# An antibody Fv against a spirochete transcriptional regulator

A tyrosine on a helix, with acidic residues one turn away, marks this site on a transcriptional regulator from unclassified Spirochaetota. The target sequence may represent just one domain. All structures and binding effects described here are predicted by computation rather than measured.

Target: MKNKIMVFIIYNRAIDEEMNDLMDSLDIKYYTKWTNVTGVGTKGPNFGDHVWPGLNNVLMIVVDEKLKEDISYAIKNLREKFPAVGLKAFVLPVIDTL

Starting Fv: VH: EVKLLESGPGLVQPSQTLSLTCTVSGFSLAKNHMSWVRQPPGKGLEWIAAILKSGKTEYNSALKSRLSINRDTSKSQVFLKMNSLQTEDTAIYFCTRLIKLVQKFYWGPGTMVTVSS VL: DIQMTQSPPSLSASLGDKVTITCQASQDVSNYLAWYQQKPGKAPRQLIRYASGLLLGTPSRFSGSGSGRDFSFSISNVASEDIASYYCLQSYSPQTFGAGTKLEIK

In silico complex, binder last:
Amino acid sequence: MKNKIMVFIIYNRAIDEEMNDLMDSLDIKYYTKWTNVTGVGTKGPNFGDHVWPGLNNVLMIVVDEKLKEDISYAIKNLREKFPAVGLKAFVLPVIDTL
Amino acid sequence: EVKLLESGPGLVQPSQTLSLTCTVSGFSLAKNHMSWVRQPPGKGLEWIAAILKSGKTEYNSALKSRLSINRDTSKSQVFLKMNSLQTEDTAIYFCTRLIKLVQKFYWGPGTMVTVSS
Amino acid sequence: DIQMTQSPPSLSASLGDKVTITCQASQDVSNYLAWYQQKPGKAPRQLIRYASGLLLGTPSRFSGSGSGRDFSFSISNVASEDIASYYCLQSYSPQTFGAGTKLEIK
């Protein structure tokens, strides 16, 4: 089990239910989620204020690298379904887990 | 850790009702699309029924009048009933799971059903 | 119901050949097309999703292409372990298998 990846998924919280469904669909049981965070992406700011009312969530998962392609297809599918919504995933190698 | 396992009677007589069970583990039935597929000996694959995560059912139009698919999500079981069996219903019956978001299918090993007097 | 016309029904190939199998849908199924390999006495194994996407463990000598109604599946450098039946499956609405193609090595 030494070939793990860490995936950070940053998304507009408007699709949080779809993201939970993605985790369930891929049998990903363990994750950490930061909710109601601010940020600026290519779709504009999300500051949670009266000018820029949107907010993001971030999911972090550590999974076997074998799931990388499944996650990639899932992210692509969601991006196509919700093209106006910010959604970006970053994949990092995991050197070790203590 | 995802597993699907079909169970059934093996041998049944014509005109009887087939009852099959698929027991699953490693995922929630309430959040997954499930199907039954059969294969007569020496012949091709035939999709026969599905139960969607919403609970909506779908059937192969040629078999619809004889079929019923149900599930018990608390027991992690999917059920198939087929009435008025004929010898042509002899087949291996497979339970499948579809992850629609990524178009990935999981298959059980199948269970043989022989319809003979 | 959507019909899937798969051809040819059988193929005979020599080791190292390239073979191609086609499926035609009776209506547009977008790219919701999978390819399966089935060896005798075994459950089908999914090789390809979304018409062209290899699943993990599918050798790179397998390939698929197409969208809409016309789809192709190819094996380059056919090997003895490729002796099997091959099926397409549309999963657009609800699901329909092609009739299958039996591959033999001569």

Numbering is sequential along each chain. Initially, heavy Leu101 and Val102 in CDR-H3 rest against the target's helices, while light Arg49 and Tyr50 meet target Tyr73. Basic antibody side chains pair with target Asp24, Asp27 and Asp70.

## Step 1: heavy Y106Q

With heavy Y106Q, predicted binding is essentially unchanged. Tyr106 in CDR-H3 only grazes target Asp27, and glutamine makes no lasting contact, so the ring appears to contribute little. The starting design remains the current lead.

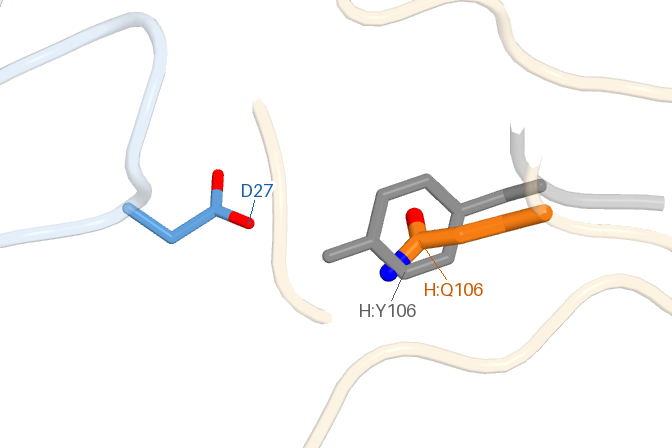
Heavy Y106Q near target Asp27, with the old side chain gray, the new one orange and target residues blue. Each close-up shows one of several predicted models, with close polar atoms joined by dashes; the text follows the consensus of the predictions, so the two can differ.

## Step 2: heavy L101I and light L55M

Heavy L101I with light L55M gives higher predicted affinity. Heavy Leu101 lies against target Leu22 and Ala74. Isoleucine loses that packing in this model but keeps the backbone hydrogen bond to target Asn77. Light position 55, in CDR-L2, has no stable contact with either side chain. The contacts do not explain the gain, and neither substitution can be credited alone. Both are carried forward.

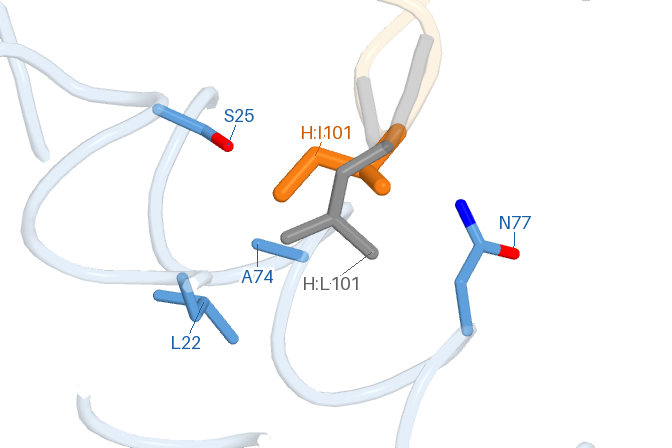
Heavy L101I with target Leu22, Ser25, Ala74 and Asn77.

## Step 3: light R49K

Light R49K scores far below the current lead. This framework arginine forms a salt bridge with target Asp70 and lies against Tyr73. Lysine keeps the bridge but loses the ring contact, suggesting that arginine's flat guanidinium group supplies something charge alone cannot.

Nearby, light Tyr50 trades a hydrogen bond to target Asn77 for one to Glu69, while heavy Gln103 and light Asn31 gain hydrogen bonds to target Tyr73. These evidently do not compensate, and arginine stays.

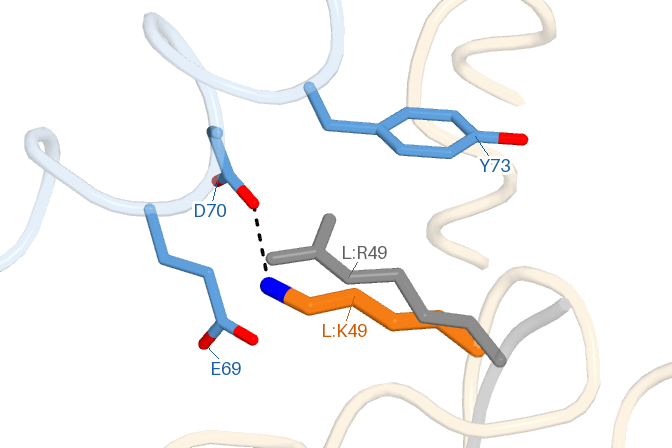
Light R49K with target Glu69, Asp70 and Tyr73.

## Step 4: light Y50L and L56D

Predicted binding is greatly reduced by light Y50L and L56D, both in CDR-L2. Leu50 still touches target Tyr73 but cannot reproduce tyrosine's hydrogen bond to Asn77. Asp56 gives up leucine's packing against target Lys66 and, despite its opposite charge, forms no salt bridge. Heavy Lys104 gains packing against target Asp70, yet the pair is discarded, and either loss could be responsible.

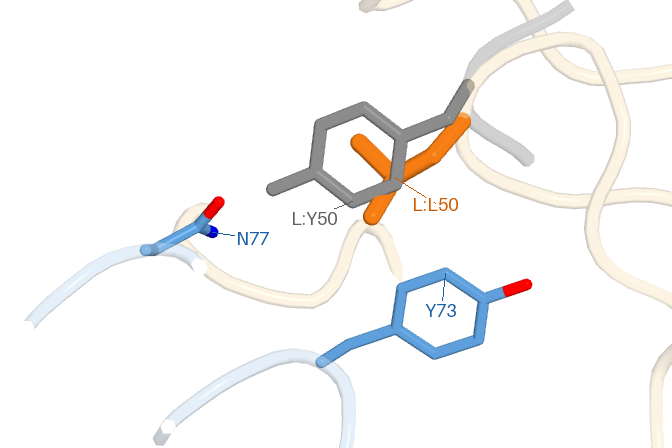
Light Y50L with target Tyr73 and Asn77.

## Step 5: heavy V102I

Heavy V102I is predicted to be helpful. Both valine and isoleucine nestle among target Leu26, Asp70, Tyr73 and Ala74. Since the partners stay the same, isoleucine's extra carbon probably fills this largely nonpolar recess more completely. The variant becomes the current lead.

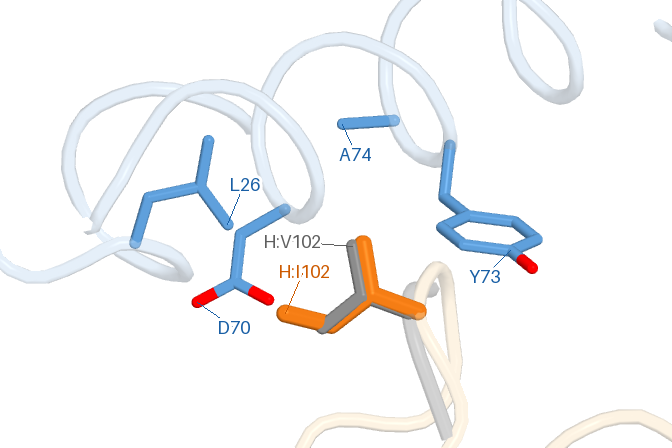
Heavy V102I among target Leu26, Asp70, Tyr73 and Ala74.

## Step 6: heavy I101S and light R49K

Combining heavy I101S with light R49K makes predicted affinity much lower. No reliable pose emerges, so the new contacts are unknown. In the current lead, heavy Ile101 lies against target Leu22 and Asn77, and serine would offer less nonpolar surface. However, R49K already carries a large penalty alone, leaving serine's effect uncertain. Neither is kept.

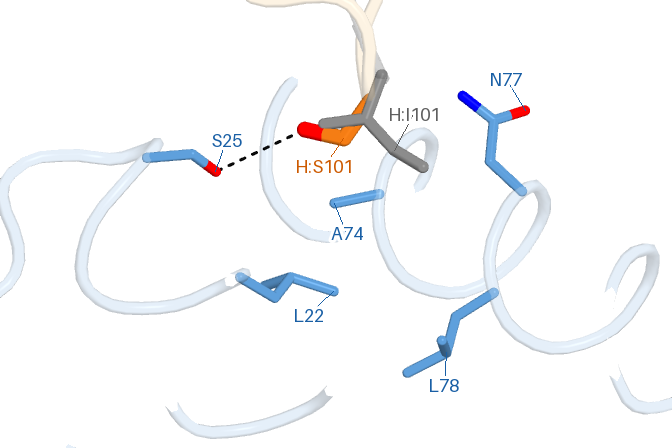
Heavy I101S with target Leu22, Ser25, Ala74, Asn77 and Leu78.

## Step 7: heavy M34I

Heavy M34I is predicted to be harmless, though it brings no clear gain. Neither side chain at this CDR-H1 position engages the target, and the current lead stands.

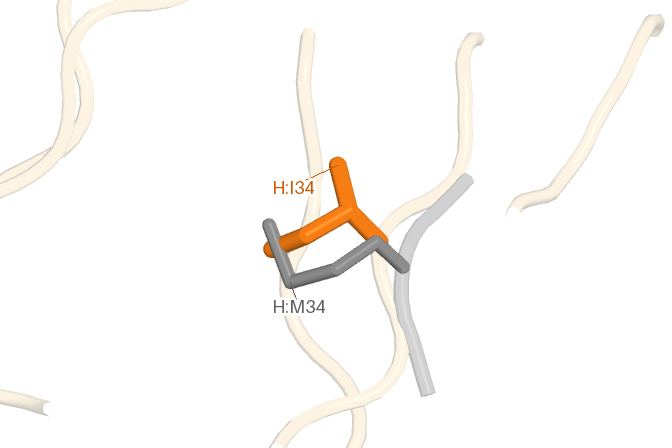
Heavy M34I, with no target residue close enough to draw.

## Step 8: light Y50I

For light Y50I, predicted affinity is lower. Like leucine earlier, isoleucine preserves packing against target Tyr73 but loses the hydrogen bond to Asn77. Tyrosine is retained, and probably suits this position because it offers a broad ring and a hydroxyl together.

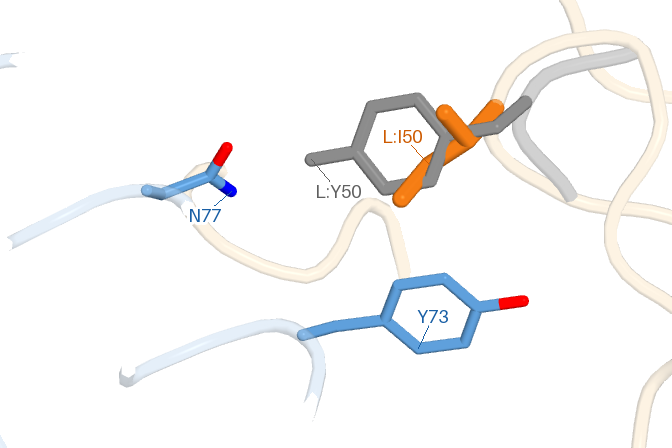
Light Y50I with target Tyr73 and Asn77.

## Step 9: heavy I102D and light G53D

Heavy I102D together with light G53D is predicted to be very harmful. The complex cannot be modelled with confidence. Heavy Asp102 would put a carboxylate in the recess beside target Leu26 and Asp70, plausibly incurring both desolvation and repulsion. Light Asp53 adds another where a CDR-L2 glycine only brushes target Tyr73. Their effects cannot be separated, and both are dropped.

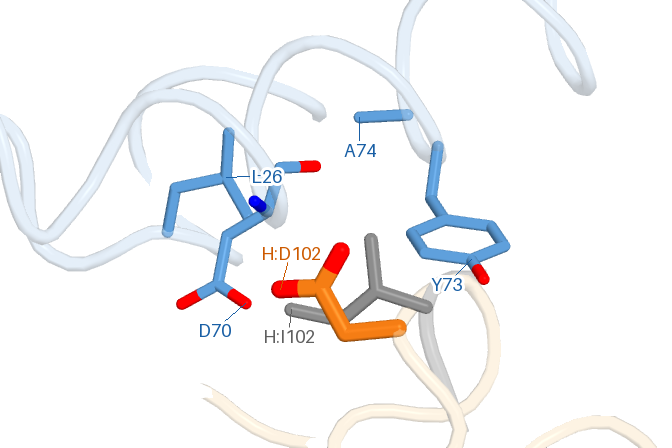
Heavy I102D, laid onto the earlier design's pose, with target Leu26, Asp70, Tyr73 and Ala74.

## Step 10: heavy Y106F and light R49Q

The variant bearing heavy Y106F and light R49Q scores far below the current lead. Its pose is too uncertain to interpret. Heavy position 106, at the fringe near target Asp27, already tolerates glutamine. The likelier cause is therefore light Gln49, which is neutral and cannot form a salt bridge with target Asp70. The pair is set aside.

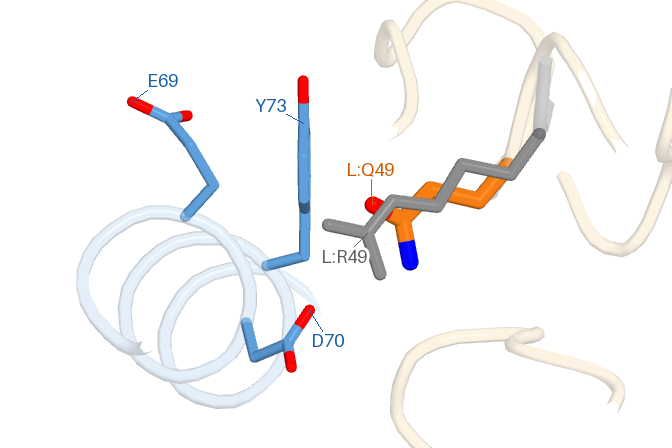
Light R49Q with target Glu69, Asp70 and Tyr73.

## Step 11: heavy Q103L and light Y32K

With heavy Q103L and light Y32K, predicted binding is improved. Neither position, in CDR-H3 and CDR-L1 respectively, holds a stable target contact before or after. Altered loop conformation or longer-range attraction to the acidic site could contribute, but the contacts give no explanation. Both substitutions enter the current lead.

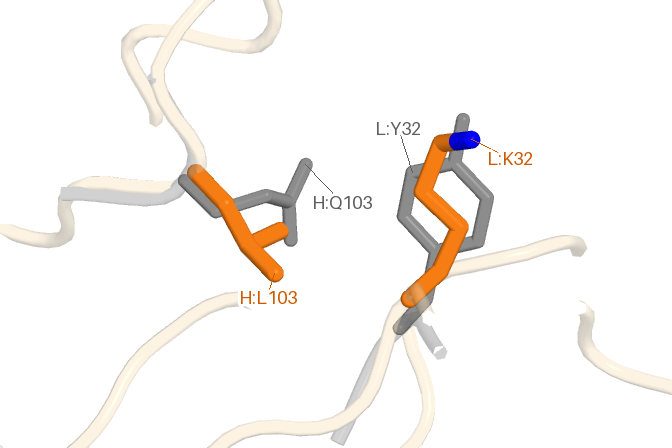
Heavy Q103L and light Y32K, with no target residue close enough to draw.

## Step 12: light R49E and Y50I

Light R49E paired with Y50I leaves predicted affinity far lower. No dependable pose is found. Glutamate would face target Asp70 with a like charge in place of a salt bridge, while isoleucine, already unfavorable alone, cannot supply the hydrogen bond to target Asn77. The current lead is retained.

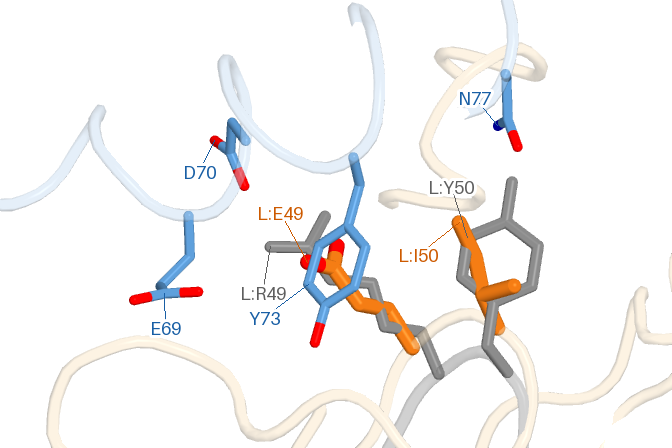
Light R49E and Y50I with target Glu69, Asp70, Tyr73 and Asn77.

## Step 13: heavy I101V and light G53E

Predicted binding is sharply reduced with heavy I101V and light G53E. Heavy Val101 keeps the backbone hydrogen bond to target Asn77, but its packing shifts from Asn77 to Leu22. Light Glu53 now leans on target Tyr73. These contacts do not account for so large a drop. Added negative charge near an acidic helix may be costly, as in step 9, but neither variant isolates it. Both substitutions are discarded.

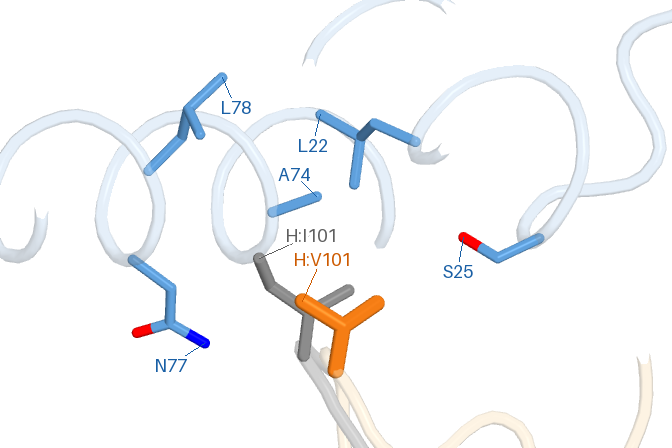
Heavy I101V with target Leu22, Ser25, Ala74, Asn77 and Leu78.

## Step 14: heavy T57K

Heavy T57K leaves predicted binding about the same. This CDR-H2 position makes no persistent target contact as threonine or lysine, so the added charge finds no partner. It is not adopted.

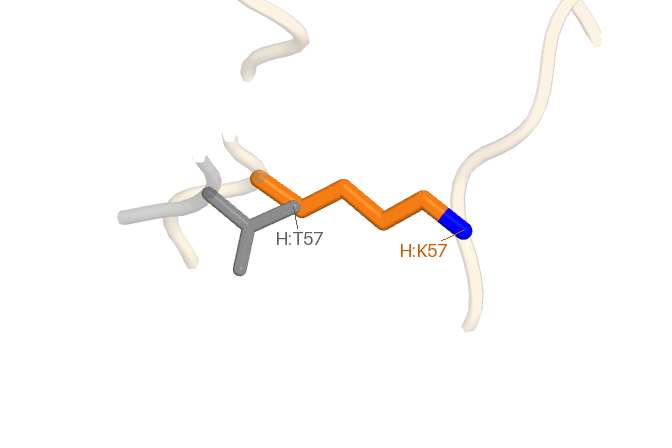
Heavy T57K, with no target residue close enough to draw.

## Step 15: heavy S28P and N32S

Heavy S28P and N32S, both in CDR-H1, score about level with the current lead. Pro28 gains only a glancing touch on target Asp27, and position 32 remains unengaged. Neither is carried forward.

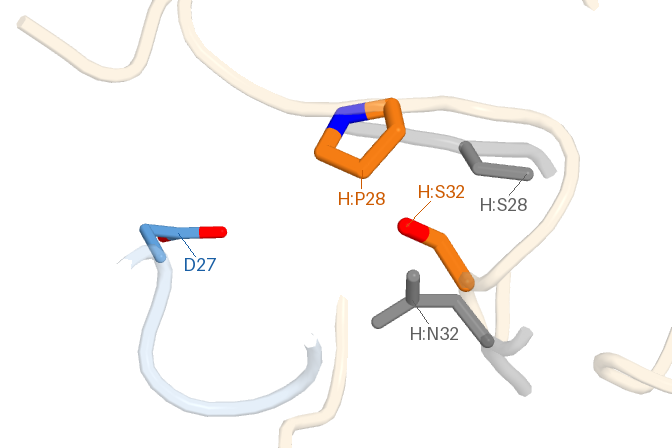
Heavy S28P and N32S near target Asp27.

## The final design

The best design comes from step 11 and carries heavy L101I, V102I and Q103L with light Y32K and L55M. Its predicted affinity is much higher than at the start, and its interface is modelled with confidence.

Final Fv: VH: EVKLLESGPGLVQPSQTLSLTCTVSGFSLAKNHMSWVRQPPGKGLEWIAAILKSGKTEYNSALKSRLSINRDTSKSQVFLKMNSLQTEDTAIYFCTRLIKIILKFYWGPGTMVTVSS VL: DIQMTQSPPSLSASLGDKVTITCQASQDVSNKLAWYQQKPGKAPRQLIRYASGLMLGTPSRFSGSGSGRDFSFSISNVASEDIASYYCLQSYSPQTFGAGTKLEIK

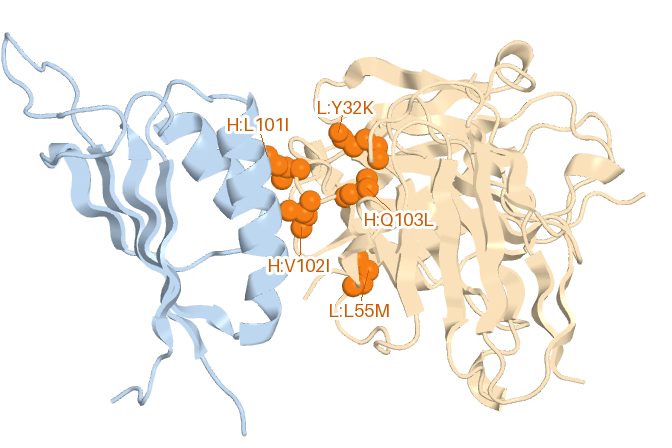
The final complex, with the target pale blue, the antibody pale orange and side chains that differ from the start as orange spheres.

## What the target wants

The predictions favor a nonpolar side chain at heavy 102, isoleucine over valine, in the recess formed by target Leu26, Asp70, Tyr73 and Ala74. Beside it, heavy Ile101 contacts target Asn77 and bonds to it through the backbone, though its side-chain preference is never isolated. On the light chain they favor Arg49, which engages target Asp70 and Tyr73 together, and Tyr50, which spans Tyr73 and Asn77.

Around this core, heavy Lys31, Arg97 and Lys104 pair with target Asp24, Asp27 and Asp70, respectively. Heavy Ile99 rests on target Ser25, and light Leu56 on target Lys66. These contacts persist, but none is tested alone.

The predictions argue against replacing light Arg49, even with lysine, or making light Tyr50 aliphatic. They also disfavor new acidic residues at the interface, although that evidence comes entirely from paired substitutions.